# Editing a minibinder against an IraD/Gp25-like protein

The target is a bacterial IraD/Gp25-like domain-containing protein.

Target sequence: MRGMCAVTGKPSAGYAHLKQSISDILTTPIGSRVMRRQYGSDIPDLIDAPMNGETVIDVFAAVAVALDRWEPRFRLDQIYVLSATAGHMEIGLEGEYLPEGKPIKLERIVLS

Starting binder sequence: QSPDEEIIRLAMQVARKFGIPSSERRALMRMILLYYEKGIFPDLEKVSHERVFRSFEEWKKQQ

The two are predicted to dock like this:
């Protein structure tokens, strides 16, 4: 039992839960939750647009705004595009996990 | 590597250093992109955060 806590433990469990929270925020269309109409991001609406420089910048800005609003444990420093196809983008995030005050990378966040 | 990735890094650093609110981050990123394309910021890794901030304050006055 303790080994499972250690495997999913402080660094892994905190980051896995953080990554899941971030993925949920970014993939939830604003207005789609009954009890929290402002929760989510503009990303589901943006991702179907052609991937040009302005669209990518708009996605980056939407990530930054949504996480600043809904994920106070994470301070965003950088976004990496890992892959992008029509209606599907995979990103990595670099930033600070504020409860521990240390830099972290979150990889393979899928936006679709 | 990509200018888009450099723009987001630069924008986040400048916004944190100079207290730019999240409501202005899209405008900041778009200005950095425009100034990169015009050659005003030809090397996003070398432009100082203060120059970016001062440019953004001037750019906002022109809007």
């Amino acid at each position: 039992m303790r080994g499972m806590c250690a495997v999913t433990g402080k660094p892994s469990a905190g980051y896995a839960h953080l990554k899941q929270s971030i993925s949920d925020i970014l993939t939830t269309p604003i207005g789609s939750r009954v009890m929290r109409r402002q929760y989510g991001s503009d990303i589901p609406d943006l991702i179907d647009a052609p991937m040009n420089g302005e669209t990518v910048i708009d996605v980056f800005a939407a990530v930054a705004v949504a996480l600043d609003r809904w994920e106070p444990r994470f301070r965003l420093d950088q976004i990496y595009v890992l892959s992008a196809t029509a209606g599907h983008m995979e990103i990595g995030l670099e930033g600070e996990y504020l409860p521990e005050g240390k830099p972290i990378k979150l990889e393979r966040i899928v936006l679709s | 590597q990509s200018p888009d990735e450099e723009i987001i890094r630069l924008a986040m650093q400048v916004a944190r250093k100079f207290g730019i609110p999240s409501s202005e981050r899209r405008a900041l990123m778009r200005m950095i992109l425009l100034y990169y394309e015009k050659g005003i910021f030809p090397d996003l890794e070398k432009v100082s955060h203060e120059r970016v901030f001062r440019s953004f304050e001037e750019w906002k006055k022109q809007q």

All structures and binding effects described here are predicted by computation, and none has been measured in a laboratory.

## Helix 1 along the target's strand

Say we engineer I8R into the binder. Is the prediction a gain, a loss, or no real change in binding?

A loss against the baseline, meaning the best design so far, here the starting one. In binder helix 1, I8 rests against the target's F60 and I79. With arginine there, the binder cannot be placed reliably, perhaps because a long, positively charged side chain fits this nonpolar patch poorly.

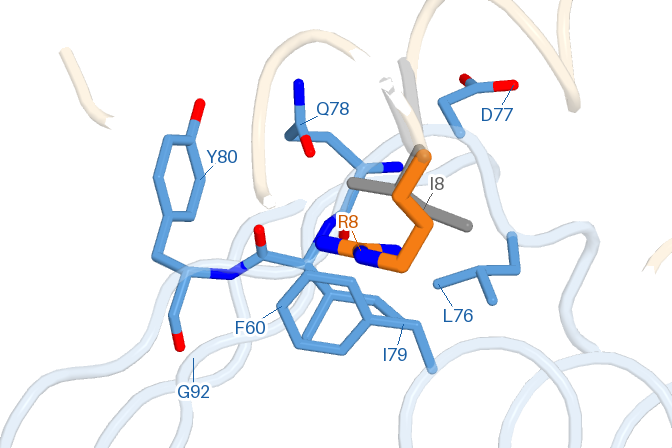
I8R laid onto the earlier design's pose, with the old side chain gray, the new one orange, and target residues, including F60 and I79, blue. Each close-up shows one of several predicted models, with close polar atoms joined by dashes; the description keeps to bonds found in a majority of the models.

True or false: I8E would boost the binder's predicted affinity for the target.

False; it stays about level, and the baseline keeps I8. Glutamate still touches target F60 and I79, and adds hydrogen bonds to Q78 and the I79 backbone. These bonds may offset the cost of partly burying a charge, so the position is not strictly limited to hydrophobic residues.

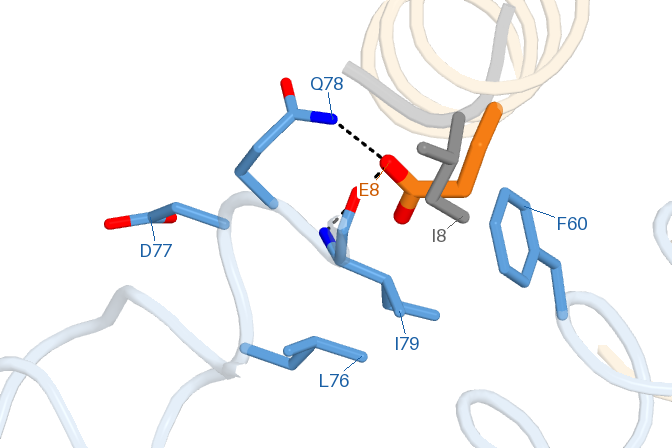
I8E with target F60, Q78 and I79.

Is E5Q positive, negative, or null for predicted affinity?

Null, most likely, so E5 stays. Binder E5 lies against target Y80, hydrogen-bonds to the V81 backbone, and bonds through its own backbone to Q78. Glutamine gives up the V81 bond but keeps the rest and adds packing against Q78, which may compensate.

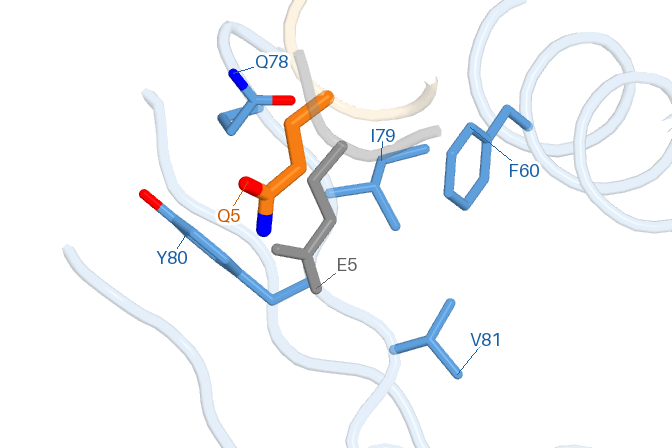
E5Q with target Q78, Y80 and V81.

## Around the target's helix

Suppose the binder carries R26L. Should we expect a gain, a loss, or no real change in binding?

A predicted loss. R26, in binder helix 2, forms a salt bridge with target D58 and leans on A61. Leucine offers no charge to pair with D58, a plausible reason why this design has no dependable bound pose.

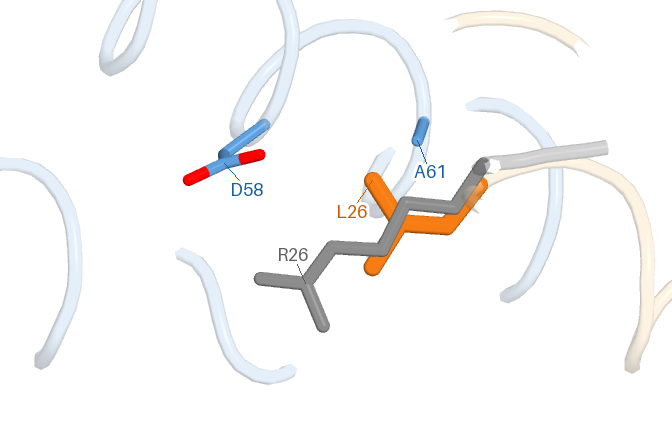
R26L with target D58 and A61.

True or false: D4L would raise the modelled affinity.

True, it goes up, and D4L joins the baseline. Near the start of binder helix 1, aspartate holds a charge against the target's nonpolar V56 and F60. Leucine instead meets G53, V56 and I57, a surface that probably suits a hydrocarbon side chain better. Binder M29 also picks up a contact with target I57.

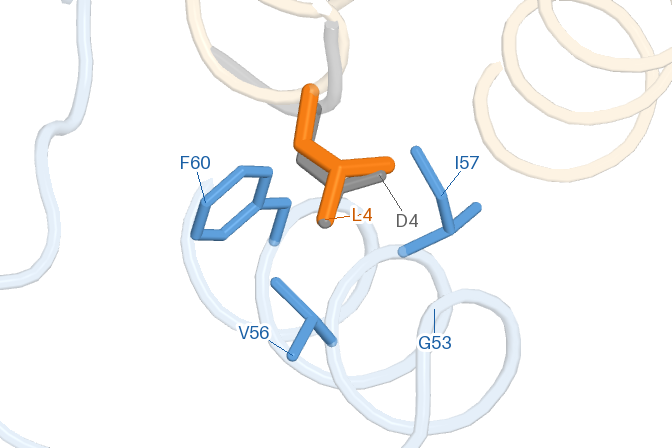
D4L with target G53, V56, I57 and F60.

How would you rate M29L for computed affinity: positive, negative, or null?

Negative, most likely. M29, in binder helix 2, spans target I57, F60 and A61, whereas leucine misses F60. Binder E5 also loses its bond to target V81, and binder I8 its contact with target I79. Methionine's flexible, unbranched chain seems to reach where leucine cannot, so it stays.

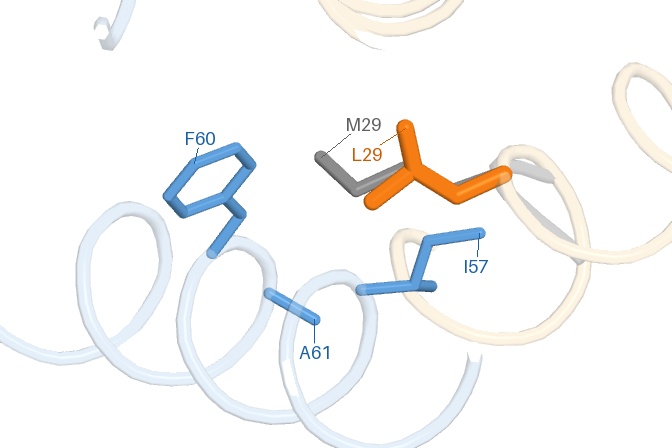
M29L with target I57, F60 and A61.

## Charged side chains across the interface

Say we build R16L into the baseline. Gain, loss, or no real change in predicted binding?

Loss. R16, in binder helix 1, forms a salt bridge with target D77 and lies against target R75 despite their like charges. Leucine removes that repulsion but makes no lasting contact of its own, so it apparently gives up more than it relieves.

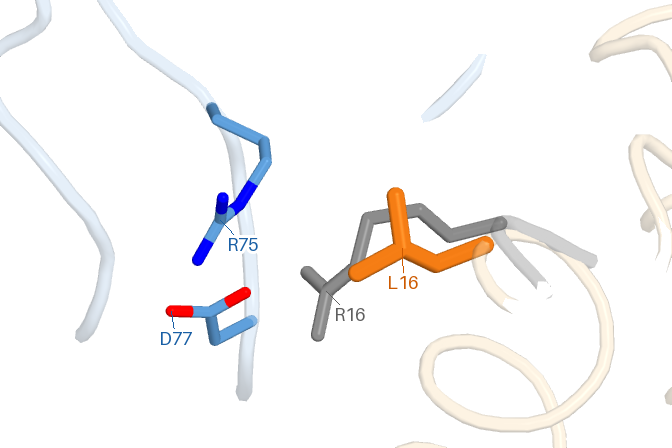
R16L with target R75 and D77.

True or false: R26I is expected to strengthen binding.

False; predicted affinity falls sharply. No reliable pose emerges, so the new contacts are unknown. Isoleucine, like leucine, cannot replace the salt bridge to target D58, and the two results together suggest that this charge pair matters. The binder keeps R26.

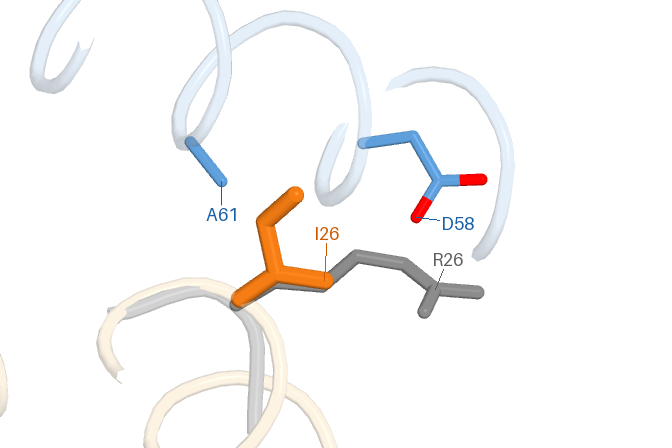
R26I with target D58 and A61.

Would you call R9K positive, negative, or null for modelled affinity?

Null, most likely, and the baseline is unchanged. R9, in binder helix 1, only grazes target D77 and Q78 in this baseline, and lysine settles against Q78. Exchanging one long, positive side chain for another at a light contact appears to matter little.

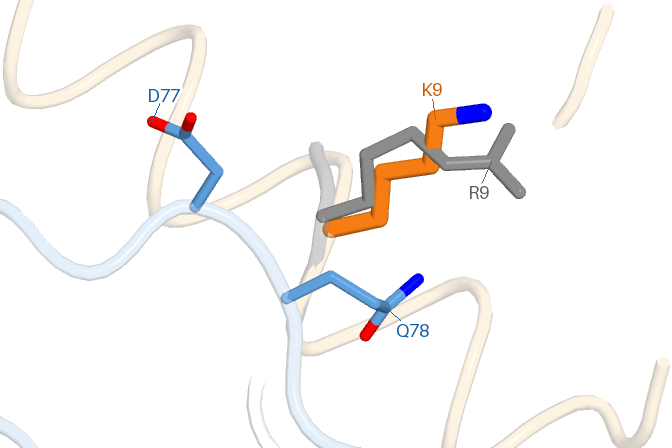
R9K with target D77 and Q78.

## The target's strand, from V81 back to R75

Imagine E5F in the binder. Does computed binding show a gain, a loss, or no real change?

A large loss. An aromatic ring might seem a good partner for target Y80, but the design has no trustworthy placement. Phenylalanine's side chain cannot make glutamate's hydrogen bond to the target's V81 backbone, and its bulk may crowd the strand.

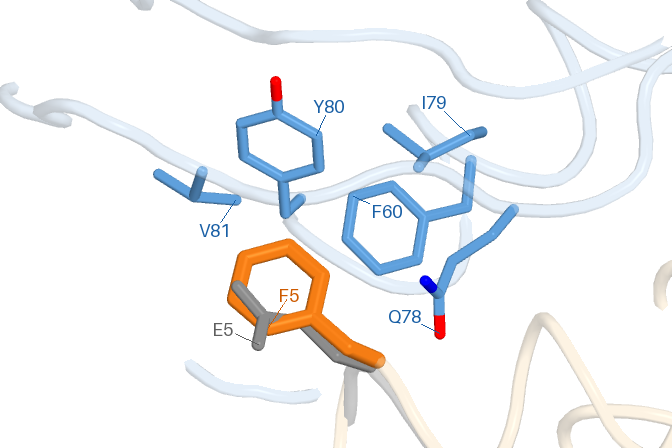
E5F laid onto the earlier design's pose, with target Q78, Y80 and V81.

True or false: E5I would improve predicted affinity.

False; it drops steeply, and E5 remains. Again the bound pose is uncertain. Isoleucine is smaller than phenylalanine, so ring bulk cannot explain both results. Since glutamine is tolerated, the likelier lesson is that this site beside the target's backbone prefers a flexible side chain with a polar tip.

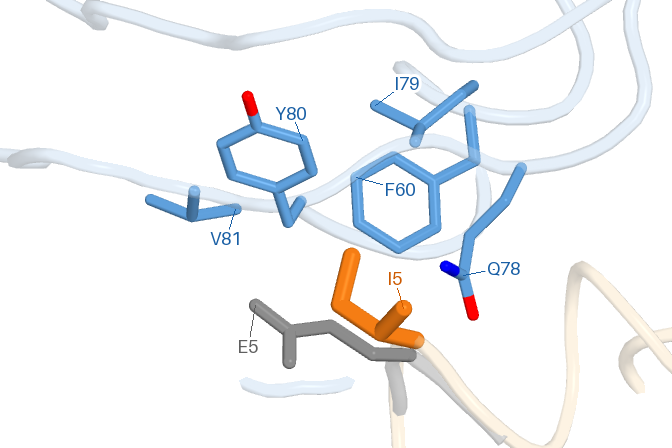
E5I laid onto the earlier design's pose, with target Q78, Y80 and V81.

How does R16Y rate for predicted affinity: positive, negative, or null?

Strongly positive, most likely, and R16Y enters the baseline. Tyrosine lies against target R75 and L76 and hydrogen-bonds to the L76 backbone. The salt bridge to target D77 goes, as does binder M29's contact with target I57. Leucine also removes the positive charge beside R75, so tyrosine's advantage probably comes from doing so while still engaging the target.

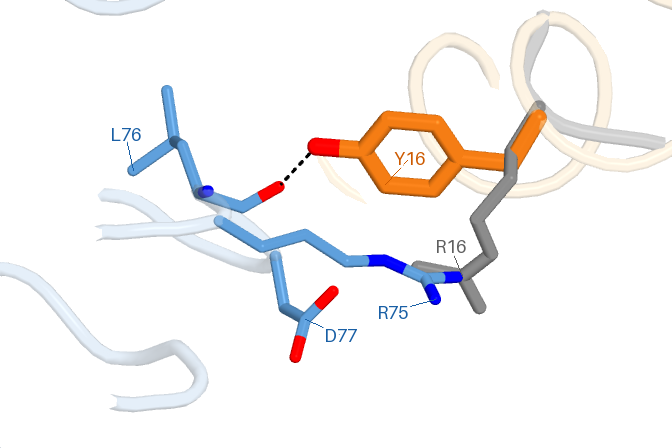
R16Y with target R75, L76 and D77.

Say we now make Y16F. Gain, loss, or no real change in modelled binding?

A large loss, so Y16 stays. Phenylalanine still touches target R75 but loses both the packing and the backbone hydrogen bond at L76. Binder S22 gains a contact with target V65, apparently to little effect. Because the edit removes only the hydroxyl, that group likely anchors the ring against the strand.

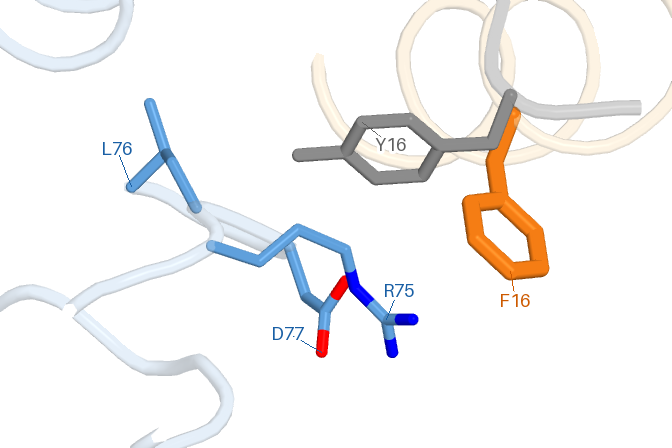
Y16F with target R75, L76 and D77.

## Helix 2 near target D68

True or false: R25W would boost the binder's computed affinity.

True, it rises greatly, and R25W is carried forward. Binder R25 scarcely reaches target D68, whereas tryptophan covers A64, V65 and D68. Its broad ring probably suits the small nonpolar side chains on this part of the target's helix. Binder L33 also gains contacts with target E54 and I57, suggesting that helix 2 sits more snugly overall.

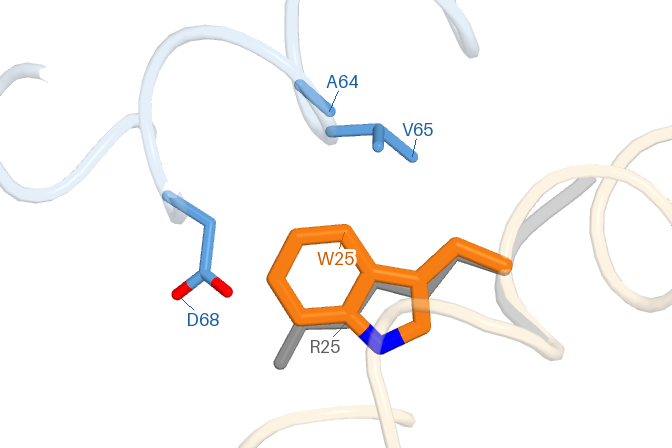
R25W with target A64, V65 and D68.

## Helix 1 near target D77 and Q78

Is E5N expected to be positive, negative, or null for affinity?

Negative, most likely. Asparagine keeps the bond from its backbone to target Q78 but loses the contacts with Y80 and V81, and binder L33 parts from target I57. Asparagine is one carbon shorter than the tolerated glutamine, so reach appears to matter along with polarity.

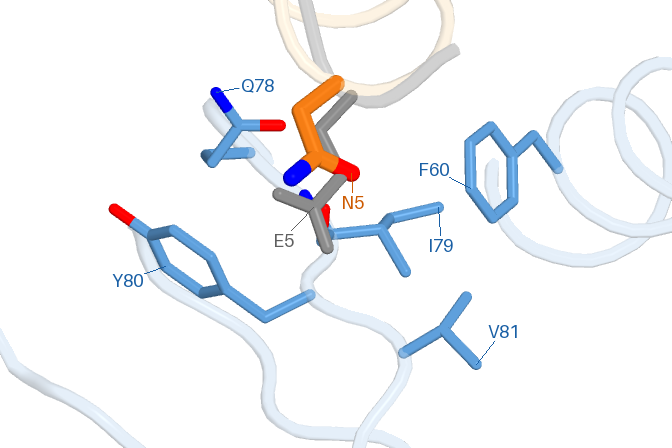
E5N with target Q78, Y80 and V81.

Suppose we introduce M12S. Is the predicted effect on binding a gain, a loss, or no real change?

A large loss. Binder M12 rests on target A64, while serine instead touches D77 and hydrogen-bonds to its backbone. Some contacts appear elsewhere, but binder L4 loses target V56, and binder E5 loses target Y80 and V81. Methionine's nonpolar bulk may help seat helix 1 in a way that a new hydrogen bond cannot replace.

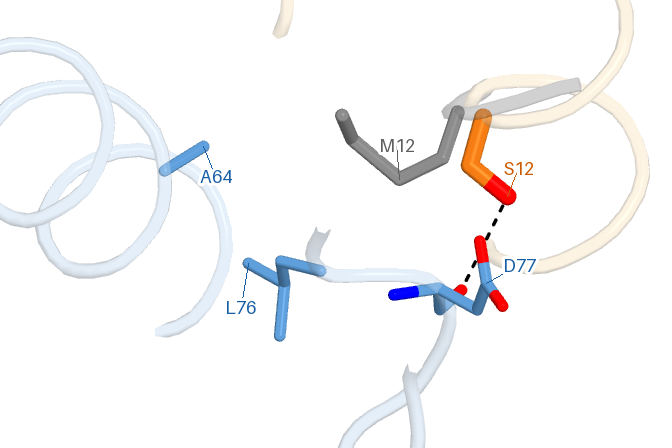
M12S with target A64, L76 and D77.

True or false: R9T would increase modelled affinity.

False; it stays roughly level, and the baseline keeps R9. Threonine touches target Q78 just as arginine does. Binder E5 loses its backbone bond to target Q78, and binder M29 its contact with target F60; the contacts do not explain why this costs so little.

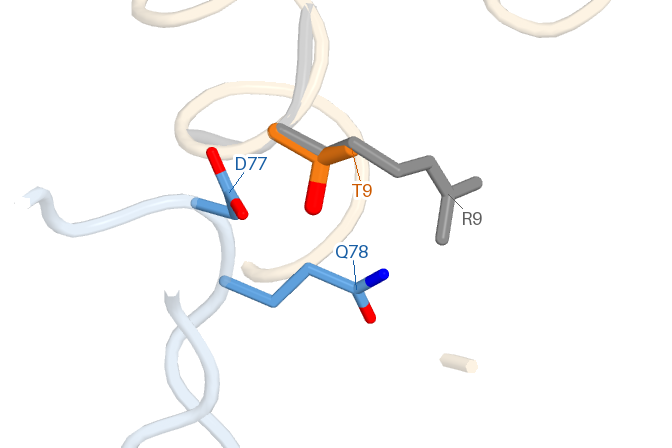
R9T with target D77 and Q78.

## The whole interface

The best design carries D4L, R16Y and R25W. It is predicted to bind far better than the starting binder, with a confidently modelled interface.

Final binder sequence: QSPLEEIIRLAMQVAYKFGIPSSEWRALMRMILLYYEKGIFPDLEKVSHERVFRSFEEWKKQQ

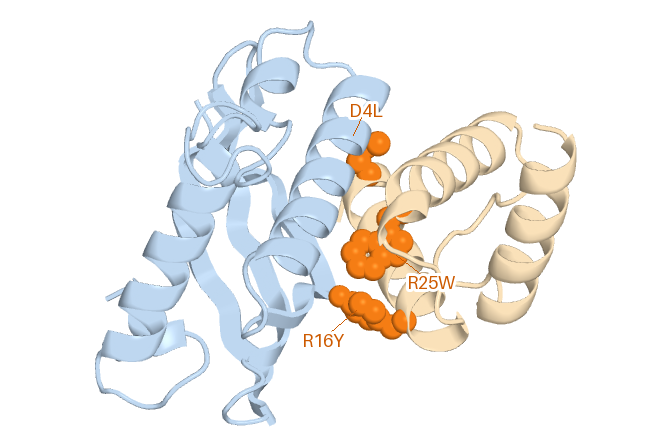
The final complex, with the target pale blue, the binder pale orange, and the side chains changed by D4L, R16Y and R25W as orange spheres.

What does this target want from a binder? Along its helix, the predictions favor nonpolar cover: binder L4 over target G53, V56 and I57, binder W25 over target A64, V65 and D68, binder M12 on target A64, and binder M29 on target F60 and A61. Binder I8 bridges target F60 and I79, though glutamate does about as well. Binder R26 and R30 pair with target D58, and of these only R26 is tested.

Along the target's strand, the predictions favor polar groups with enough reach to meet the backbone: tyrosine at binder position 16 for target L76, and glutamate or glutamine at position 5 beside target Y80. Binder position 9 is permissive, accepting arginine, lysine or threonine.

In the binder, the predictions argue against arginine at position 8, hydrophobic or shortened side chains at 5, serine at 12, leucine or phenylalanine at 16, aliphatic replacements at 26, and leucine at 29.